# Reworking a Helical Minibinder Against a Histidine Kinase

The target is a histidine kinase from Hyphomicrobiales; the sequence shown may be only one of its domains. The binder is a 64-residue minibinder. Every structure and every binding effect described here is a model's prediction, not a laboratory finding.

Target sequence: MKKALLIAMLVLAAPGLAQAKTLKFPSDAPIASIKIPDSWNPKETDTGVDATSSDDAVYLSADVAELKSMDKTVSDAIDFLKEVGVTVDPKTLKETPVEEFNGMQMTTLDWDGKDENGPVSVGLALIQTSPTKGLVVTYWGTKGDEEKHQKELVDILLSIKPIVK

Starting binder: MSKYEEIFERKLEEIREVGGSPELEERLRKFFEKLKDDDDDDDFLFLFLILRILYLIFKKYFNN

This is the structural model for those sequences.
């Protein structure tokens, strides 16, 4: 066994092992969990969680919603995007079919857009976690830099699980 | 099944009025047809929520 080599590899790779945090949100009555790499510095918010990739190329937030008022939660997400300077081209909308994963239903709405630094990709994932509850996941990323985080973003979204009783 | 079709067509018309494209309508019809195969009322209710959200986005945030 090459123990000295393994020790050096473990020291160099230690940040890469066990580097994801599972967050349950909202804290007082969790309805879902999400697994986000530590390098994205995930933080709890009043309504969910947010995170930013280590190079600031991709932003993500997940916010809880009542299904009957999910349109208001989406309206708030769009207002946030406008506040941070993100605009989208409505003609570039690409929606996915409703699909099941982890016992939930999801669709995504994606656009091309821009912010003060140039072209971006913008998306919303709309998720039904139970008959009455859902999530709005908002994400945007800088075109050209976001591609190295695409697998991380997909893994984060697919890690979302409902918390039932 | 026919009751959901009337609701769906009405919501498509609303989206068209605020700037939804014929291509978007075609894709939404494909979603609806897939859900008819599933025969699950909760799937239709979620689709109609999504259509309401699309209407809101087009009407209020993209000026189409």
């Amino acid at each position: 066994m090459k123990k000295a080599l393994l020790i050096a590899m473990l020291v160099l790779a230690a940040p890469g092992l066990a580097q994801a945090k599972t967050l349950k949100f909202p804290s007082d009555a969790p309805i879902a969990s999400i697994k986000i790499p530590d390098s994205w510095n995930p933080k709890e918010t009043d309504t969910g969680v947010d995170a930013t990739s280590s190079d600031d190329a991709v932003y993500l937030s997940a916010d809880v919603a009542e299904l009957k008022s999910m349109d208001k939660t989406v309206s708030d997400a769009i207002d946030f995007l406008k506040e941070v300077g993100v605009t989208v081209d409505p003609k570039t909308l690409k929606e996915t079919p409703v699909e099941e994963f982890n016992g939930m239903q999801m669709t995504t709405l994606d656009w091309d857009g821009k912010d003060e630094n140039g072209p971006v990709s913008v998306g919303l994932a709309l998720i039904q976690t139970s008959p009455t509850k859902g999530l709005v996941v908002t994400y945007w990323g800088t075109k050209g830099d976001e591609e190295k985080h695409q697998k991380e973003l997909v893994d984060i979204l697919l890690s979302i699980k409902p918390i039932v009783k | 099944m026919s009751k959901y079709e009337e609701i769906f067509e009405r919501k498509l018309e609303e989206i068209r009025e605020v700037g939804g494209s014929p291509e978007l309508e075609e894709r939404l019809r494909k979603f609806f047809e897939k859900l008819k195969d599933d025969d699950d009322d909760d799937d239709f209710l979620f689709l109609f929520l999504i259509l309401r959200i699309l209407y809101l986005i087009f009407k209020k945030y993209f000026n189409n």

The target site combined one face of a helix (M70 to K82), neighbouring strands (including E95, Q105, T107, L109, W111 and L126) and loops carrying K68, P90, L93 and P97. It was largely greasy, with charges at its edges. The binder met it with helix 2, which holds positions 24 to 34 below, and helix 3, which holds positions 42 to 62. Each mutant was compared with the baseline, the best design so far.

## 1. R27V/I50L/L56A/Y61R

The computed verdict on R27V/I50L/L56A/Y61R was that it seemed to hurt binding. In the baseline, R27 formed a salt bridge with the target's E95 and hydrogen-bonded to the backbone of L93, I50 sat against T107, L56 against S75, and Y61 against I78 and K82. The mutant's pose was too uncertain to show new contacts. Valine cannot replace arginine's charge opposite E95, a likely part of the loss.

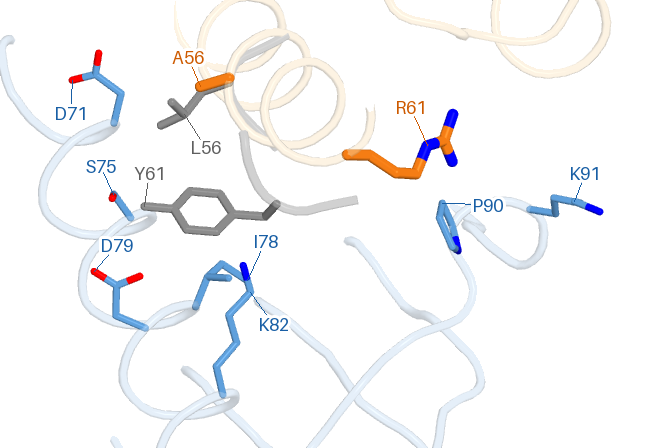
Y61R and L56A laid onto the earlier pose, near target residues D71, S75, I78, D79, K82, P90 and K91; old side chains are gray, new ones orange and the target's blue. The close-ups each come from a single predicted structure, whose polar contacts are dashed; the text goes by what most predictions agree on, which may be fewer bonds.

## 2. L24K/L49I

Should L24K/L49I have been adopted, the target was expected to be held far more weakly. L24 had rested on the target's L93, and L49 on M70. No dependable pose emerged for the mutant. Lysine's charge probably suited greasy L93 poorly, whereas L49I kept a greasy side chain. The baseline stayed unchanged.

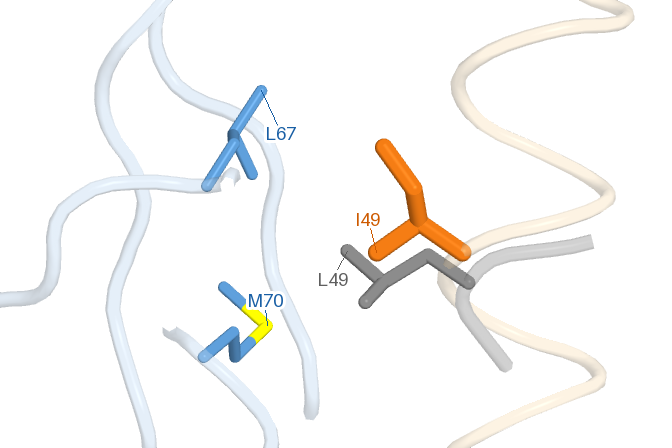
L49I laid onto the earlier pose, beside target residues L67 and M70.

## 3. F31Q/L49Y/L54E/K60M

Introducing F31Q/L49Y/L54E/K60M into the binder was predicted to lower its affinity for the target severely. F31 had covered E95, T96 and P97; L49 had met M70, L54 had met L109, and K60 had only grazed K82. The replacements could not be placed with confidence. A plausible cause was L54E, which set a negative charge where leucine had faced the target's greasy L109.

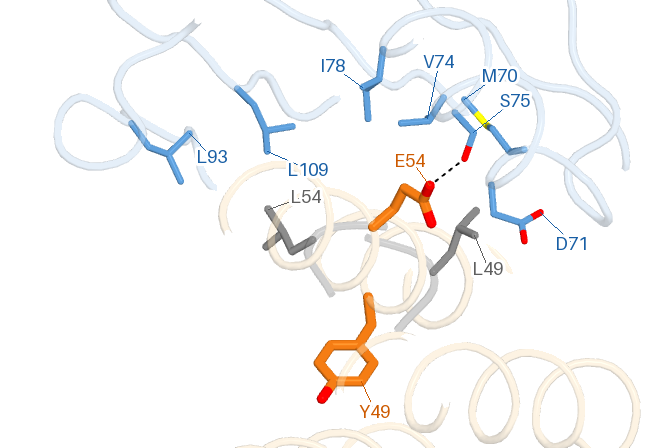
L54E and L49Y with target residues M70, D71, V74, S75, I78, L93 and L109.

## 4. F46Y/L49Y/I50S/I53L

Swapped into the baseline, F46Y/L49Y/I50S/I53L was predicted to impair binding badly. F46 had spread over V98, Q105, L126, I127 and Q128, while I53 had filled a space lined by M70, D71, V74 and L126. L49 and I50 had touched M70 and T107. The new contacts were unresolved. I50S, which traded a greasy side chain for a small polar one, may have contributed, but four substitutions came together.

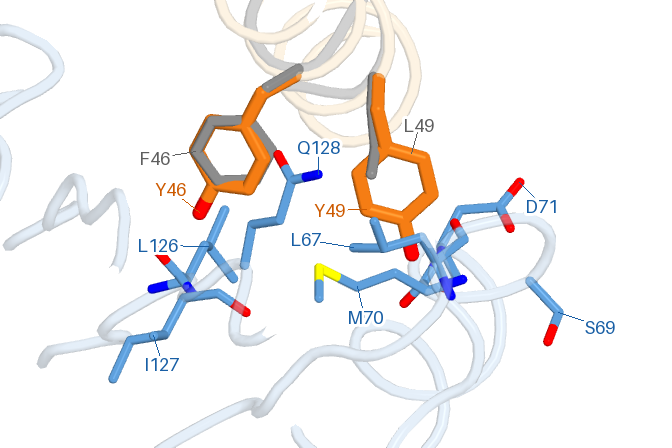
F46Y and L49Y laid onto the earlier pose, near target residues L67, S69, M70, D71, L126, I127 and Q128.

## 5. F31Q/I53K

What F31Q/I53K was predicted to do to binding was weaken it. F31 lost its aromatic ring beside E95, T96 and P97, and I53 became a lysine facing M70, D71, V74 and L126. The mutant's pose was unreliable. Although D71 is acidic, the other three neighbours are greasy, so a buried positive charge was probably unwelcome.

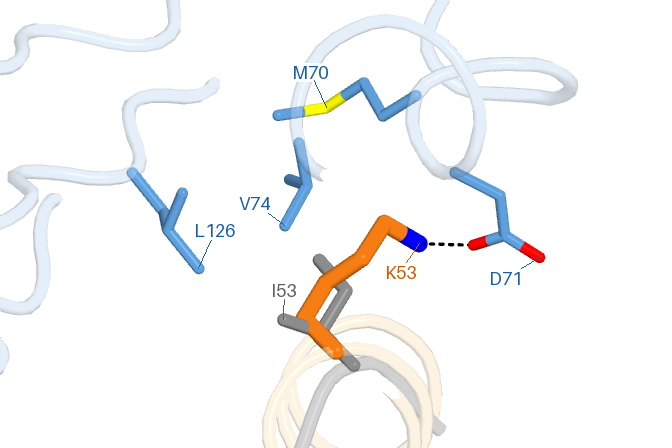
I53K with target residues M70, D71, V74 and L126.

## 6. F46T/I57V

With F46T/I57V, the binder's predicted affinity for the target fell sharply. F46 had the broadest contact in the baseline, reaching V98, Q105, L126, I127 and Q128; I57 had lain against V74 and W111. The model could not settle the mutant's interface. Threonine is much smaller than phenylalanine and has no ring, so it probably left much of that surface uncovered. I57V was a milder trim.

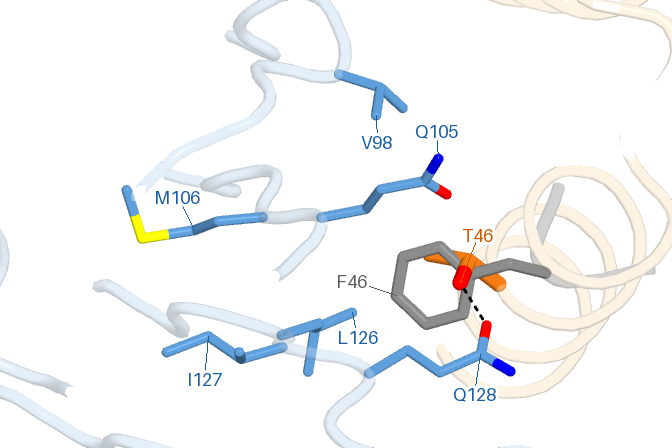
F46T with target residues V98, Q105, M106, L126, I127 and Q128.

## 7. F46W/I50D

The computed verdict on F46W/I50D was that it seemed to hurt binding greatly. Tryptophan kept an aromatic group at position 46 but enlarged it, and aspartate replaced the isoleucine beside the target's T107. With no trustworthy pose, the two effects could not be separated. I50D both removed greasy surface and added a charge, which may have been costly.

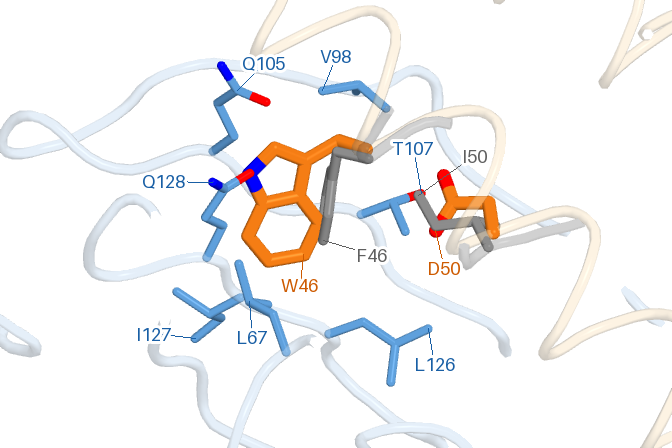
F46W and I50D laid onto the earlier pose, near target residues L67, V98, Q105, T107, L126, I127 and Q128.

## 8. R52M/F58W

Should R52M/F58W have been adopted, the target was expected to be held much more weakly. R52 had paired with the target's D71 in a salt bridge and hydrogen-bonded to the backbone of K68; F58 had rested on L93. The mutant's contacts were unclear. Methionine has no charge to offer D71, a probable reason for some of the damage, though F58W was not tested separately.

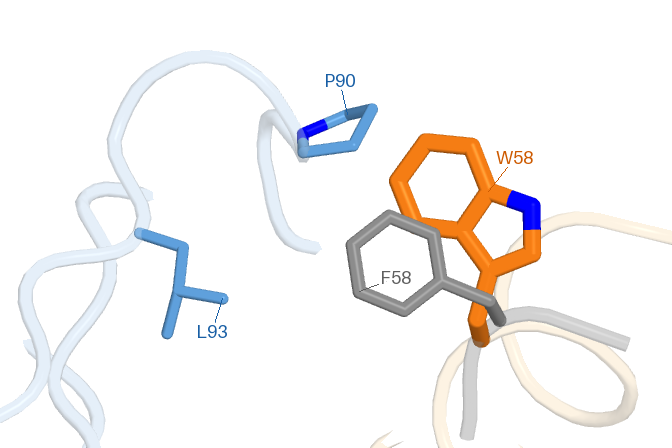
F58W with target residues P90 and L93.

## 9. D42T/L56Y

Introducing D42T/L56Y into the binder was predicted to lower its affinity for the target by a large margin. D42 had only brushed Q105 and Q128, and L56 had sat on S75. No firm pose was available. Tyrosine's extra bulk at position 56 may have crowded the site, but the known contacts were too few to settle the matter.

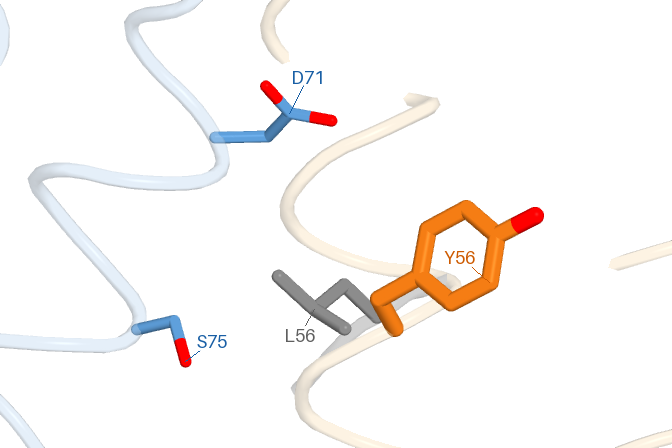
L56Y laid onto the earlier pose, beside target residues D71 and S75.

## 10. L24Y/K34V/D42T/D43H

Swapped into the baseline, L24Y/K34V/D42T/D43H was predicted to impair binding. L24 had touched L93, and D43 had hydrogen-bonded to Q105; K34 and D42 had made only marginal contact, with P97 and with Q105 and Q128. The new arrangement was not resolved, and the old contacts did not single out a culprit.

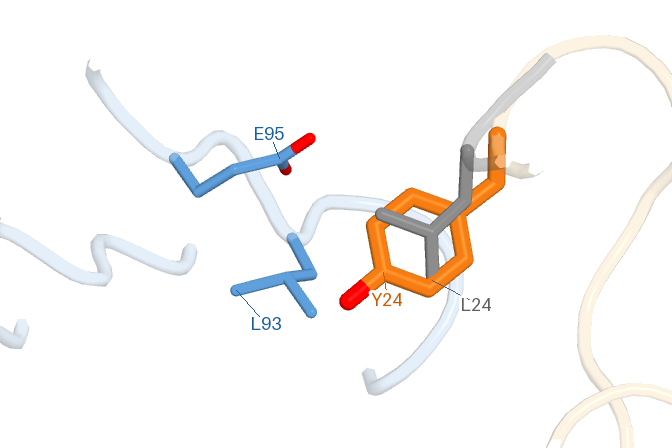
L24Y with target residues L93 and E95.

## 11. F31Y/L56K/F58A/F62M

What F31Y/L56K/F58A/F62M was predicted to do to binding was weaken it. F31 had covered E95, T96 and P97, L56 had met S75, F58 had met L93, and F62 had met P90. The mutant could not be placed reliably. F58A removed a whole ring facing L93, a likely loss; F31Y kept its ring, and its own effect stayed hidden.

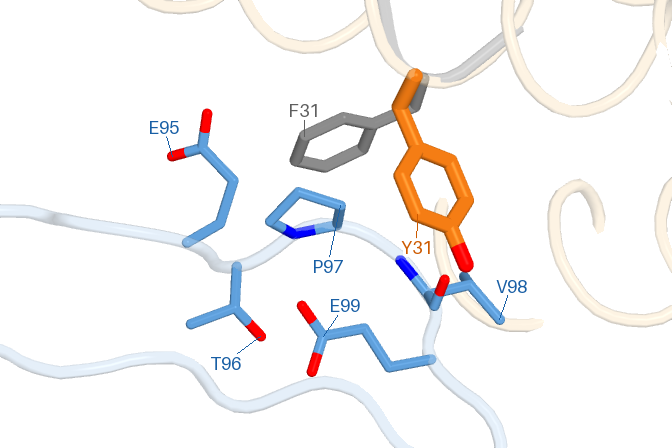
F31Y laid onto the earlier pose, near target residues E95, T96, P97, V98 and E99.

## 12. L56V/Y61L

With L56V/Y61L, the binder's predicted affinity for the target rose. L61 left the I78 and K82 contacts of Y61 and settled on V88 and P90, where a greasy side chain plausibly fits well. V56 only skimmed D71 and S75. Elsewhere, I50 gained L126 and K60 gained S75, while F46 lost L126. Both substitutions were carried forward into a new baseline.

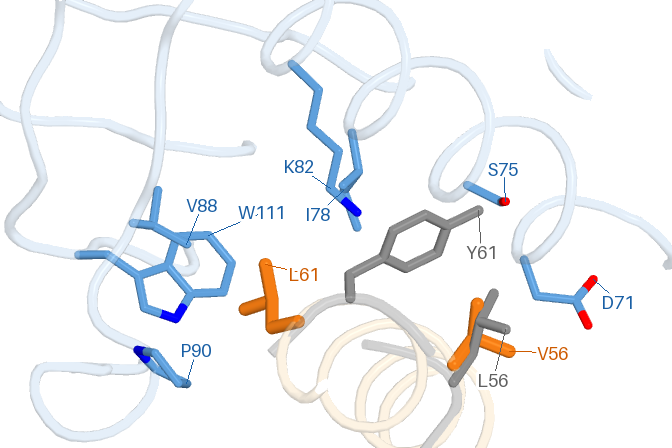
Y61L and L56V with target residues D71, S75, I78, K82, V88, P90 and W111.

## 13. D43S/F62Y

The computed verdict on D43S/F62Y was that it seemed not to matter for binding. S43 kept the hydrogen bond to the target's Q105, so this polar contact evidently did not require a charge. Y62 lost its steady hold on P90, L24 lost L93, and R27 lost its hydrogen bond to the backbone of L93. The contacts do not explain why these losses cost so little. The baseline was kept.

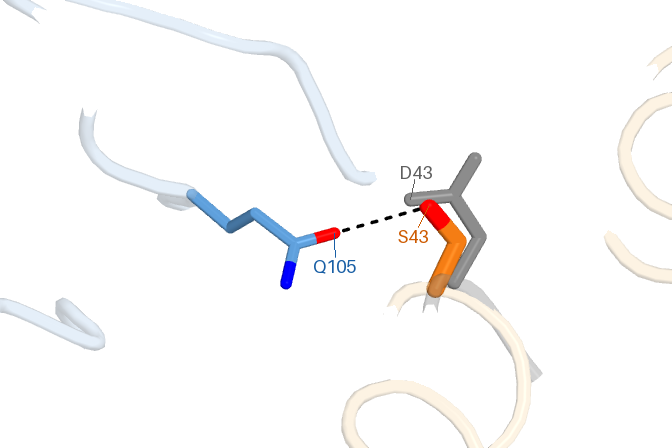
D43S with target residue Q105.

## 14. F31M/I50V/L54Q/F62H

Should F31M/I50V/L54Q/F62H have been adopted, the target was expected to be held more weakly. Yet most contacts survived: M31 kept E95 and P97 but dropped T96, V50 kept T107 and L126, Q54 kept L109, and H62 kept P90. Contacts alone therefore explain little. Polar glutamine may simply have suited L109 less well than leucine did.

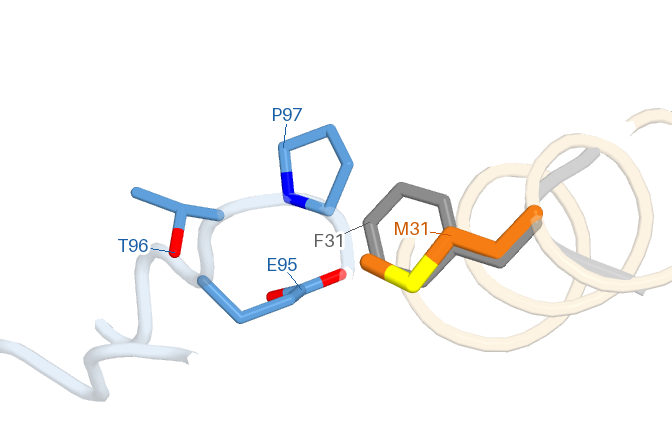
F31M with target residues E95, T96 and P97.

## 15. F46W/R52M

Introducing F46W/R52M into the binder was predicted to lower its affinity for the target drastically. F46 had covered V98, Q105, M106 and Q128, and R52 had bridged to D71 and hydrogen-bonded to the backbone of K68. The mutant's pose was again uncertain. Losing the positive charge opposite D71 probably hurt, but the share due to the larger ring at position 46 remained unknown.

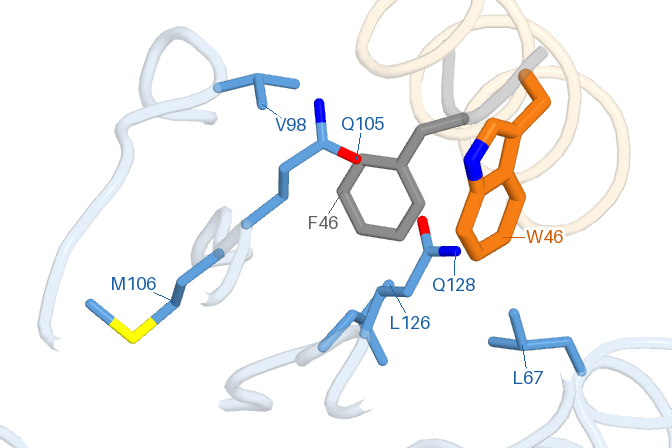
F46W laid onto the earlier pose, near target residues L67, V98, Q105, M106, L126 and Q128.

## 16. L49I/I53K/L54N/V56A

Swapped into the baseline, L49I/I53K/L54N/V56A was predicted to impair binding severely. L49 had met M70, I53 had met M70, D71, V74 and L126, and L54 had met L109, while V56 had barely reached D71 and S75. No new contacts could be assigned. I53K and L54N both put polar groups against mostly greasy target surface, a likely source of trouble.

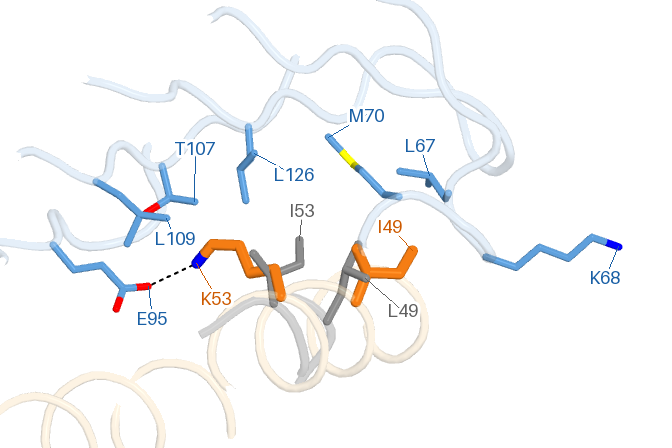
I53K and L49I with target residues L67, K68, M70, E95, T107, L109 and L126.

## 17. F31Y/D42S/D43S/F62Y

What F31Y/D42S/D43S/F62Y was predicted to do to binding was strengthen it greatly. Y31 still lay against E95 and P97, though no longer T96, and now hydrogen-bonded to both E95 and its backbone. S43 kept its bond to Q105, S42 still grazed Q105, and Y62 held P90; R27 lost its bond to the backbone of L93. As D43S/F62Y had been neutral as a pair, the gain probably drew on F31Y, D42S or the combination. All four substitutions entered the baseline.

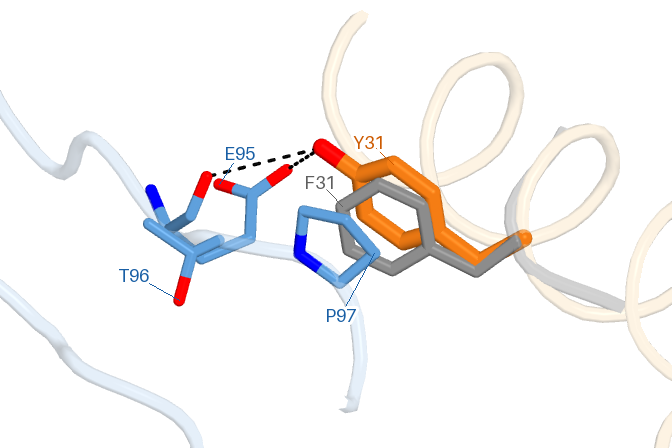
F31Y with target residues E95, T96 and P97.

## 18. D40N/F46Y/F58M/N64Q

With D40N/F46Y/F58M/N64Q, the binder's predicted affinity for the target fell. D40, in the loop before helix 3, had put a negative charge near the target's E100; N40 made no steady contact. Y46 lost I127 but gained hydrogen bonds to T107 and to the backbones of T107 and L126. M58 lost P90 and L93, a likely cost. N64, near the end of the chain, had barely met K82, and Q64 did not hold it. L61 gained W111, but Y31 lost its bond to the backbone of E95, and L54 lost L109. The baseline stood.

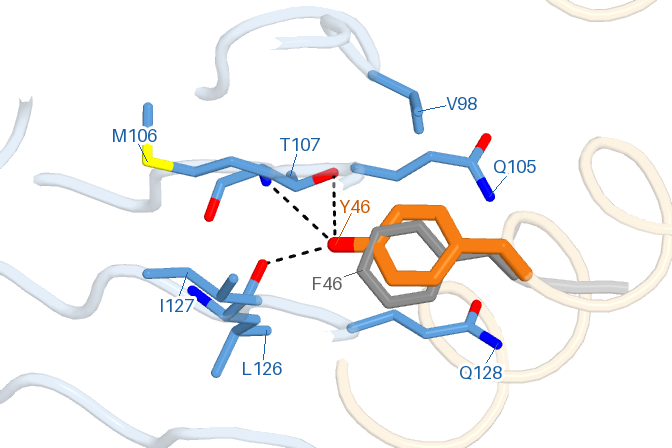
F46Y with target residues V98, Q105, M106, T107, L126, I127 and Q128.

## The final design

The best design was the F31Y/D42S/D43S/F62Y mutant, which also carried L56V/Y61L. It was predicted to bind far better than the starting design.

Final binder: MSKYEEIFERKLEEIREVGGSPELEERLRKYFEKLKDDDDDSSFLFLFLILRILYVIFKKLYNN

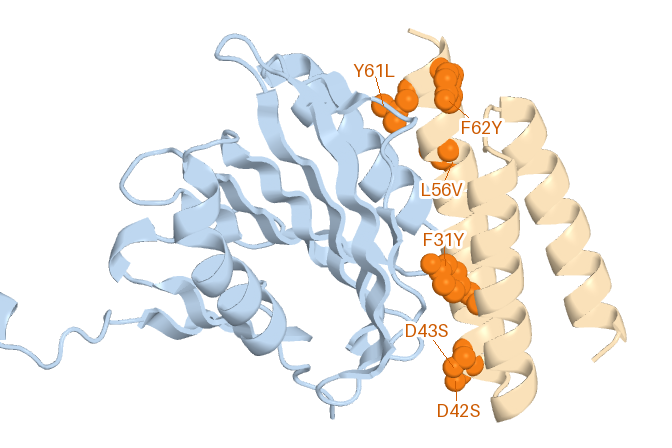
The whole final complex, with the target pale blue, the binder pale orange and the side chains that differ from the start shown as orange spheres.

## What this target wants from a binder

The predictions favor a greasy core on helix 3. L49, I50, I53, L54 and I57 face M70, V74, T107, L109, W111 and L126, and every mutant altering them fared worse, though always in company. Charged or polar replacements at 50, 53 and 54 are best avoided. F46 and F58 favor phenylalanine: no replacement tried at either was in a successful mutant, even when Y46 gained hydrogen bonds.

Around this core, charges should be matched. R27 faces E95, R52 faces D71, and K60 faces D79; mutants lacking any of these basic residues did worse. Position 31 favors tyrosine, which can both pack and hydrogen-bond at E95, although F31Y also appeared in one weaker mutant. Position 43 needs a hydrogen-bonding partner for Q105, and serine serves without a charge. Leucine at 61 suits V88 and P90, and valine at 56 is tolerated beside S75. Tyrosine at 62 is acceptable against P90. D40 still sits near the like-charged E100, a flaw that was never tested alone.